The target is a DUF3368 domain-containing protein from Cyanobacteriota.

Target sequence: MIIVSDTSPINNLAAINHLHLLHQLYGTVLIPEAVYQELTDPNFPVAGATEVQTFDWIQTRAVSDRTLVEALSNELDIGEAEAIVLAVEIKAEVG

Starting minibinder: SRERALQILEEYRSRFSPEDYEDYKENINEYARGIPPVGPLPYRPDISAGMPPEEMARELEEAIKANQ

Predicted complex (target, then binder):
């Protein structure tokens, strides 16, 4: 089973050492590159930064439809826009 | 804003199958309610960005049991 996550579930669950619940429920967790960059930004250390870099069940994926992401990012932040688009792309890929 | 994001999606409607368009629309609507977008999953936990972490963990534990 595969899911796309944005920043909030990873940060919140890591902060209370419960990130394993995502692995248990979903198996593989994908995050868009914008979410990875947000979580691992050295200027703003947050819970979850180490885990997304080290857990093999959290994988980072590039979003293909950059045109749609760019358009949506006018109204949403980039992490939100990428997560919304990636979720549909992954669904289409796995059927 | 959700309304403006949906307007943008509508401008791009011809690029997508009807299924993909409805999936994008659903994800934008769910995200505006604070529920993170999800991919292919038979049961989605009811979690949101503003939820206390301990409550989020409880929702996930309930979802794990429901999907067993």
């Amino acid at each position: 089973m595969i899911i796309v996550s944005d920043t909030s579930p990873i940060n919140n669950l890591a902060a209370i050492n419960h990130l394993h619940l995502l692995h248990q429920l979903y198996g593989t967790v994908l995050i868009p590159e914008a979410v990875y960059q947000e979580l691992t930004d050295p200027n703003f250390p947050v819970a979850g930064a180490t885990e997304v870099q080290t857990f093999d069940w959290i994988q980072t994926r590039a979003v293909s439809d950059r045109t749609l992401v760019e358009a949506l990012s006018n109204e949403l932040d980039i992490g939100e826009a990428e997560a919304i688009v990636l979720a549909v792309e992954i669904k289409a890929e796995v059927g | 804003s959700r309304e403006r994001a949906l307007q943008i999606l509508e401008e791009y409607r011809s690029r997508f199958s009807p299924e993909d368009y409805e999936d994008y629309k659903e994800n934008i609507n769910e995200y505006a309610r604070g529920i993170p977008p999800v991919g292919p999953l038979p049961y989605r936990p009811d979690i949101s960005a503003g939820m206390p972490p301990e409550e989020m963990a409880r929702e996930l534990e309930e979802a794990i049991k429901a999907n067993q």

Every structure and binding verdict here comes from computation, not experiment.

Problem: How does the binder mutant Asn27→Val + Ala63→Glu compare with the incumbent, the best design so far?

Solution: It is predicted to be severely damaging. Asn27, in the binder's second helix, hydrogen-bonds to the backbone of target Ile84; valine keeps only the packing. In the third helix, Glu63 puts a charge against the greasy target Leu25, where alanine sat. The pose also shifts, and either mutation could be responsible.

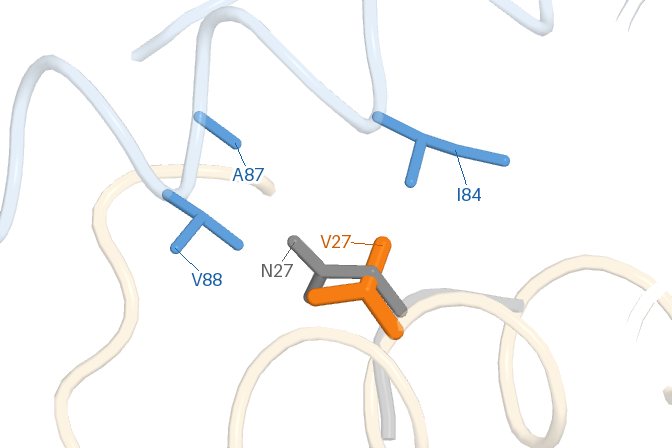
Asn27→Val near target Ile84, Ala87 and Val88, with the old side chain gray, the new one orange and target residues blue. These views use one predicted model apiece and draw its polar contacts as dashes; some don't hold up in repeat predictions, and the text doesn't count them.

Problem: What does Tyr24→Phe + Pro37→Val do?

Solution: The modelled interface deteriorates. In the second helix, Phe24 keeps tyrosine's contacts with target Leu68, Val85 and Val88 and adds Ile84. In the binder's strand, Val37 trades target Ala83 and Ile84 for Ile3. Binder Asn27 loses its hydrogen bond, but the pairing hides which mutation matters.

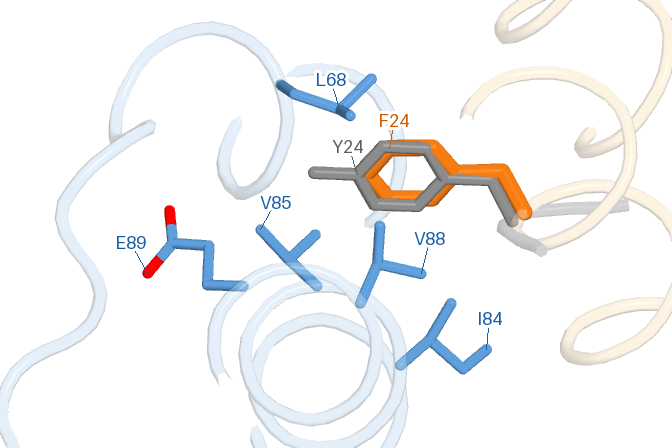
Tyr24→Phe among target Leu68, Ile84, Val85 and Val88.

Problem: How does the third helix respond to Ile64→Ala?

Solution: This mutant is less likely to bind, by the model. Isoleucine rests on target Leu21, Gln24 and Leu25, whereas alanine reaches only Gln24. The leucines probably need a larger hydrophobic partner.

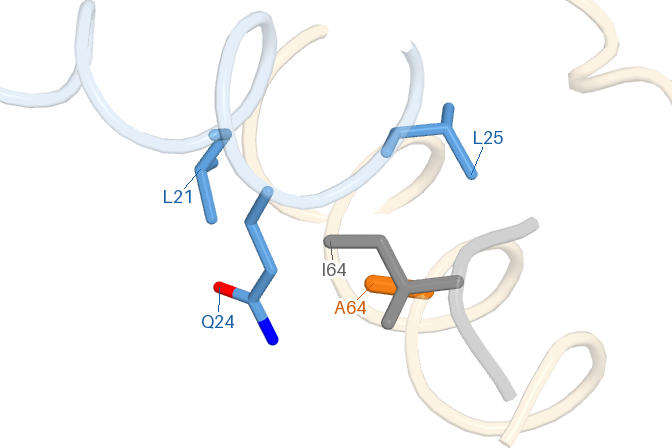
Ile64→Ala beside target Leu21, Gln24 and Leu25.

Problem: What follows from Tyr31→Arg in the second helix?

Solution: The mutation is predicted to be damaging. Arginine replaces tyrosine's hydrogen bonds to target Asp6 and Glu80 with salt bridges, while binder Asn27 loses its hydrogen bond. The new charge pairs may not repay that loss and the cost of shedding water.

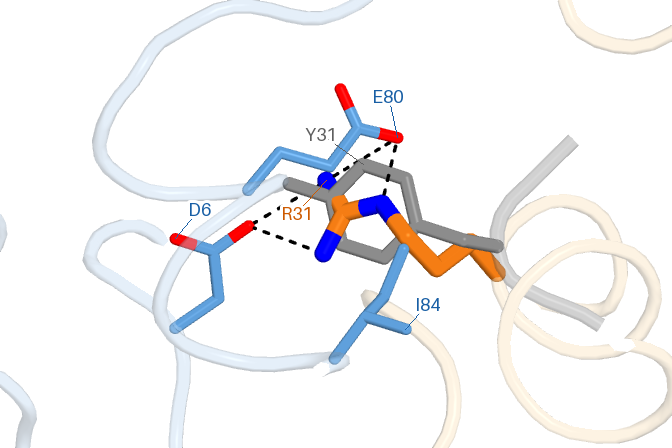
Tyr31→Arg with target Asp6, Glu80 and Ile84.

Problem: What happens in the strand with Pro36→Phe?

Solution: The modelled interface improves, and this mutant becomes the incumbent. Proline only grazes target Asp6 and Pro9. Phenylalanine packs against target Val4, Ala83 and Ile84 and forms a backbone hydrogen bond with Val4. Binder Gly34 and Val38 gain backbone bonds to target Asp6 and Ile2, respectively. Proline lacks a backbone NH, so replacing it plausibly lets the strands pair, while the ring covers a hydrophobic patch.

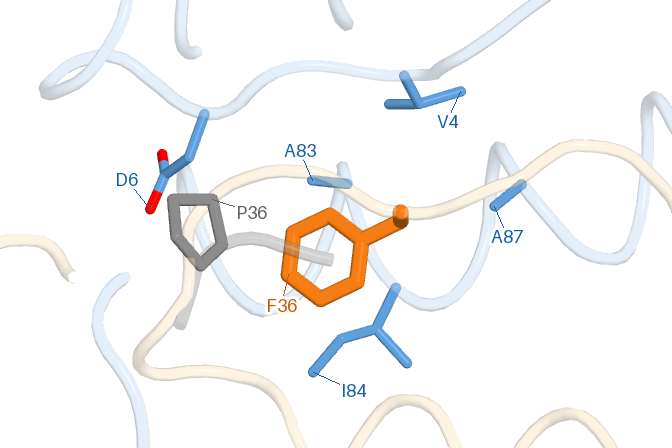
Pro36→Phe near target Val4, Ala83 and Ile84, with the old binder overlaid on the new pose.

Problem: With Phe36 in place, what is the effect of Tyr31→Phe?

Solution: It is predicted to be tolerated, leaving the incumbent in place. In this pose Tyr31 lies against target Leu76 and Glu80 without its earlier hydrogen bonds. Phenylalanine does the same, so the hydroxyl appears dispensable.

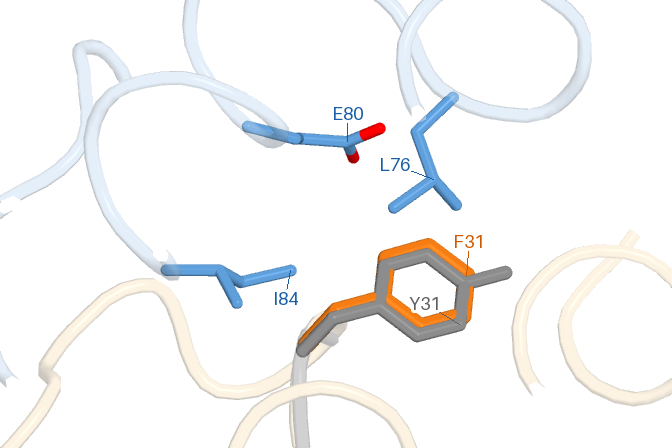
Tyr31→Phe beside target Leu76, Glu80 and Ile84.

Problem: How does the strand take Phe36→Tyr?

Solution: The modelled interface is essentially unchanged, so Phe36 stays. Tyrosine preserves the backbone bond to target Val4 and the existing packing, and also touches target Ala87. Either aromatic ring seems to suit the patch.

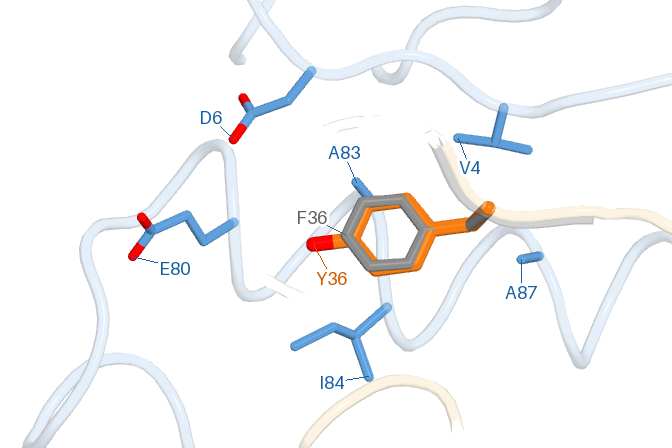
Phe36→Tyr among target Val4, Ala83, Ile84 and Ala87.

Problem: What does Ser1→Tyr do at the binder's N-terminus?

Solution: This mutant is much less likely to bind, by the model. Ser1 hydrogen-bonds to target Glu75 through backbone atoms, whereas Tyr1 hardly touches it. The bulky ring may keep the chain end from settling there.

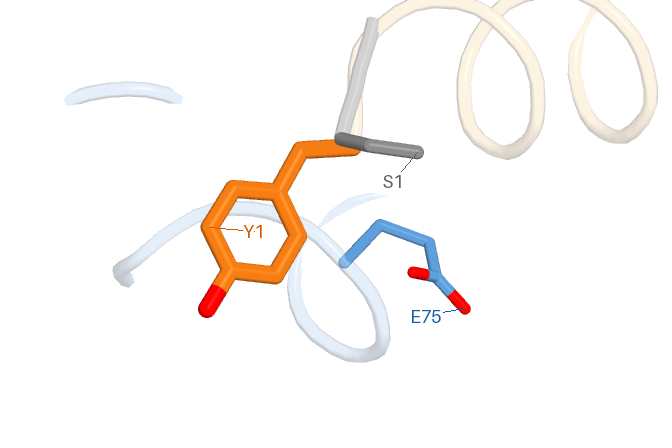
Ser1→Tyr next to target Glu75.

Problem: How does Tyr24→Phe fare on its own?

Solution: The modelled interface deteriorates. The ring again keeps target Leu68, Val85 and Val88 and adds Ile84. However, binder Asn27 loses its hydrogen bond, binder Ile8 leaves target Glu75, and binder Tyr12 meets target Leu68. The hydroxyl has no identified bonding partner, so its influence may be indirect.

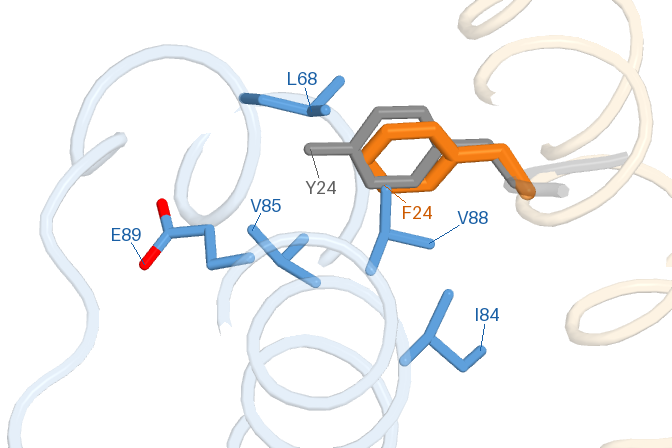
Tyr24→Phe against target Leu68, Ile84, Val85 and Val88.

Problem: What about Tyr24→Gly?

Solution: It is predicted to be damaging. Glycine gives up the ring's packing and merely brushes target Ile84 and Val88. Binder Tyr12 and Phe16 pick up target Leu68 and Val88, respectively, apparently without making up the loss. Glycine also tends to destabilize helices.

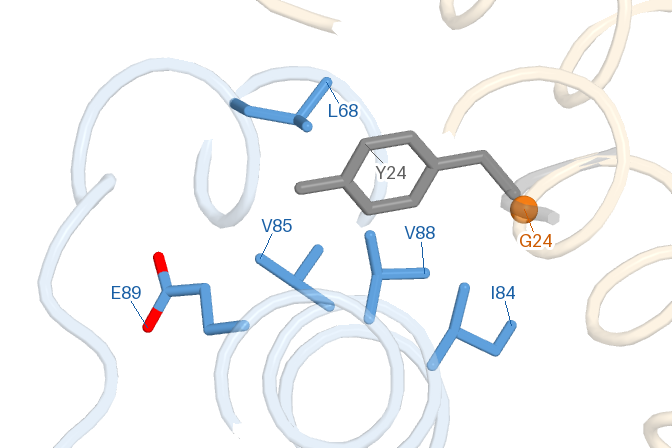
Tyr24→Gly near target Leu68, Ile84, Val85 and Val88.

Problem: And Tyr24→Asn?

Solution: By the model, this mutant is less likely to bind. Of tyrosine's partners, the short polar side chain retains only target Val88, and binder Asn27 loses its hydrogen bond. Every replacement at position 24 also separates binder Ile8 from target Glu75 in this design, suggesting that the whole tyrosine helps seat the first two helices.

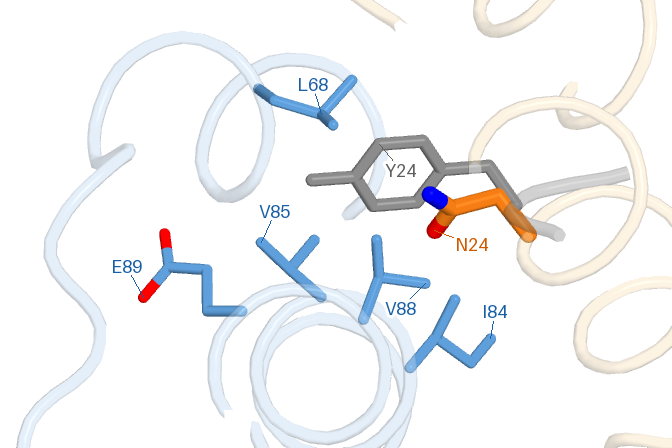
Tyr24→Asn facing target Leu68, Val85 and Val88.

Problem: What comes of Pro37→Glu in the strand?

Solution: The modelled interface improves greatly, making this the incumbent. In the Phe36 design, Pro37 has little contact with the target. Glutamate lies along target Met1, Ile3 and Tyr26 and hydrogen-bonds to Tyr26, while binder Phe36 gains target Ala87. Glutamate's carbon stem probably suits the nonpolar surface while its tip accepts the bond, and removing another proline may relax the strand.

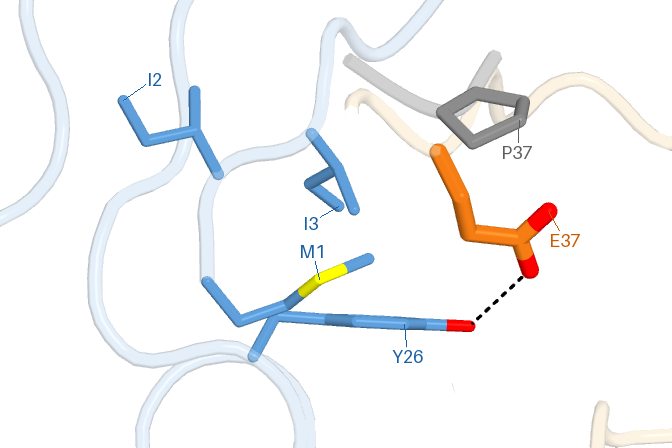
Pro37→Glu with target Met1, Ile2, Ile3 and Tyr26.

Problem: With Glu37 carried forward, what does Pro40→Ala do in the following loop?

Solution: It is predicted to be tolerated, and the incumbent stands. Both residues only skim target Met1, although binder Leu41 now packs there. Unlike the strand prolines, this one seems too peripheral to matter.

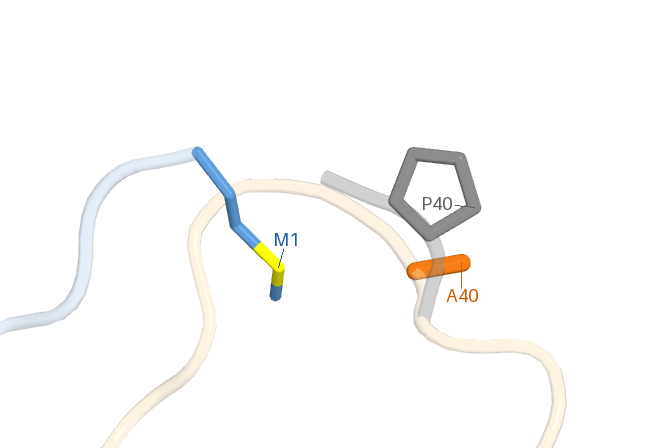
Pro40→Ala near target Met1.

Problem: What is the effect of Arg33→Lys at the end of the second helix?

Solution: The mutation is predicted to be severely damaging. Arginine has only glancing contact with target Pro9 and Tyr26, and lysine only with Pro9. The charge is preserved, and these contacts do not explain so large an effect.

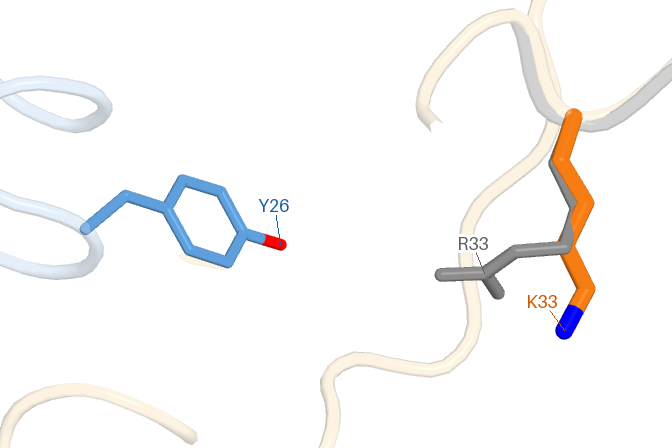
Arg33→Lys near target Tyr26.

Problem: How does Glu54→Val play out in the third helix?

Solution: Binding is about as likely as before, by the model, so Glu54 remains. Glutamate leans on target Ile16, which the shorter valine scarcely reaches. That contact appears to contribute little.

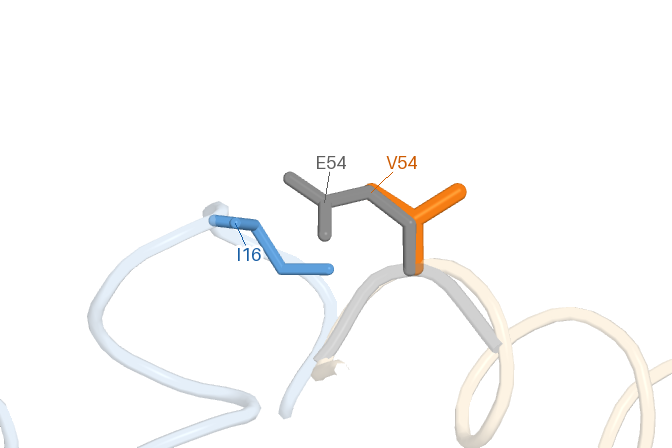
Glu54→Val beside target Ile16.

Problem: Farther along that helix, what does Ala63→Val do?

Solution: The modelled interface deteriorates. Valine touches target Leu25 as alanine does, but binder Val38 loses target Ala87, and binder Leu41 swaps target Tyr26 for Met1. Together with the earlier mutant containing Glu63, this hints that there is little room here. Valine is also a poorer helix former.

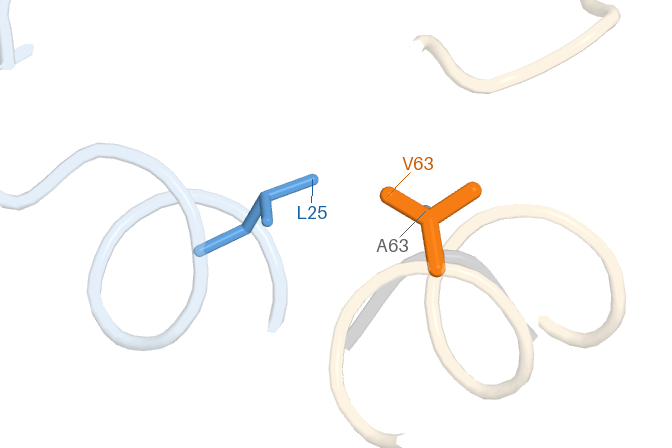
Ala63→Val against target Leu25.

Problem: How does the second helix handle Asp23→Phe + Asn27→Ile?

Solution: The pair is predicted to be damaging. Phe23 still packs on target Val88 and Lys91 but forfeits the salt bridge to Lys91, which binder Glu19 takes up. Ile27 touches target Ile84 without asparagine's hydrogen bond, and binder Tyr31 and Phe36 lose their hold on Ile84. Trading polar bonds for hydrophobic bulk seems unhelpful here, though neither mutation is tested alone.

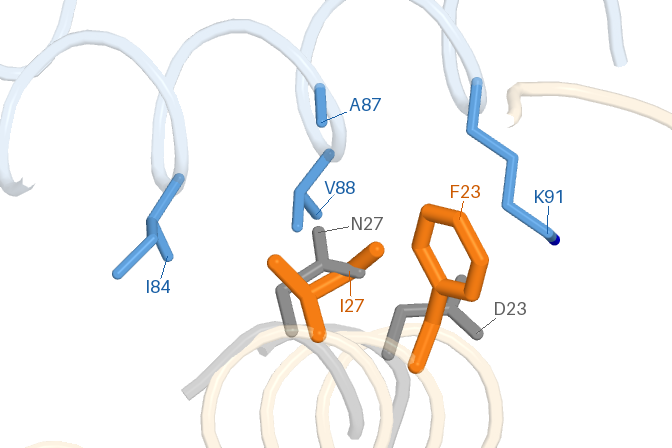
Asp23→Phe + Asn27→Ile along target Ile84, Ala87, Val88 and Lys91.

Problem: What results from Tyr12→His + Leu60→Ile?

Solution: This mutant is predicted to be advantageous and becomes the incumbent. In the first helix, His12 contacts target Leu68 in place of Thr67 and Ala71. In the third, Ile60 keeps target Leu13 and Leu21 and exchanges Leu22 for Leu25. Either side chain may fit its leucine neighbors better, and the credit cannot be divided.

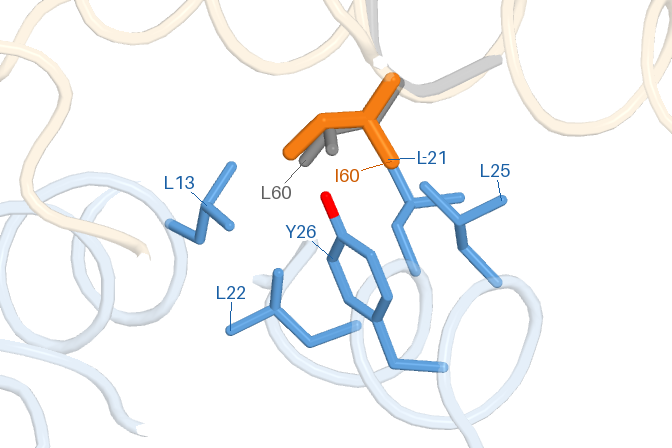
Leu60→Ile among target Leu13, Leu21, Leu22 and Leu25.

Problem: What does Phe16→Ile do in the loop after the binder's first helix?

Solution: It is predicted to be tolerated, and the incumbent is retained. Phenylalanine packs on target Leu68, which isoleucine only just reaches. Binder His12 gains target Ala71, perhaps offsetting the loss.

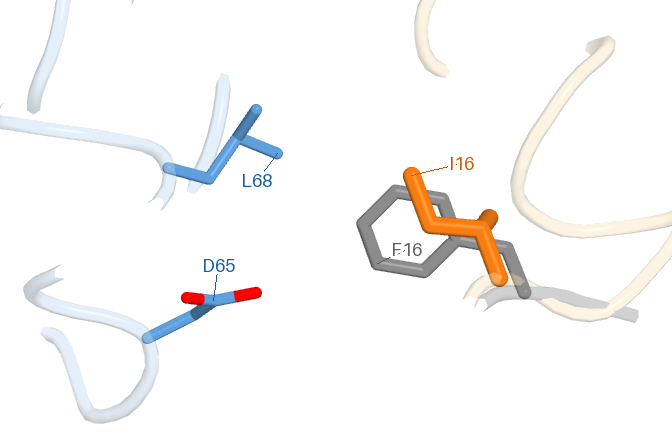
Phe16→Ile near target Asp65 and Leu68.

The best design overall carries Tyr12→His + Pro36→Phe + Pro37→Glu + Leu60→Ile. Its interface is confidently predicted, and by the model it is far more likely to bind than the starting design.

Final sequence: SRERALQILEEHRSRFSPEDYEDYKENINEYARGIFEVGPLPYRPDISAGMPPEEMAREIEEAIKANQ

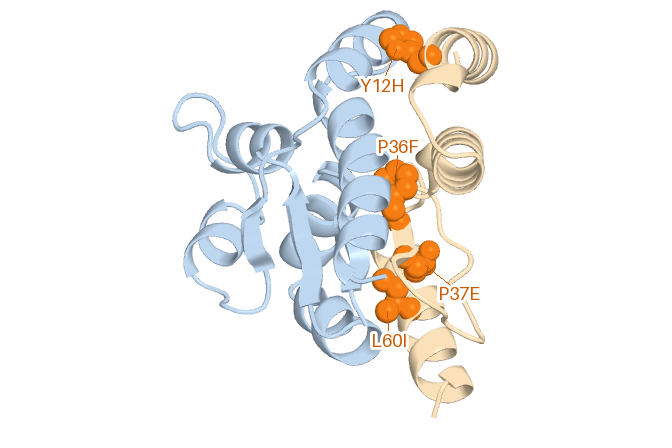
The final complex, with the target pale blue, the binder pale orange and side chains that differ from the start as orange spheres.

The predictions favor a binder that pairs a strand with the target's Ile2 to Asp6 segment and covers the hydrophobic helix faces on either side. In that binder strand, they favor phenylalanine or tyrosine at position 36, against target Val4, Ala83 and Ile84, and glutamate at 37, reaching target Tyr26. Proline is best avoided at both.

On one side, the model prefers binder Tyr24 against target Leu68, Val85 and Val88, and an aromatic ring over arginine at binder position 31. Designs that keep binder Asp23 paired with target Lys91, and binder Asn27 bonded to the backbone of target Ile84, fare better than those with hydrophobic replacements. On the other side, the target's Leu13, Leu21 and Leu25 suit aliphatic side chains at binder positions 60 and 64, with a small alanine at 63. Binder Ile60 and His12 are supported only as a pair.

The predictions also favor keeping binder Ser1 beside target Glu75 and retaining binder Arg33, despite its sparse contacts, while binder positions 16, 40 and 54 accept the substitutions tried. They warn against shrinking binder Ile64, enlarging binder Ala63, or assuming that a conservative swap at binder position 24 or 33 is harmless.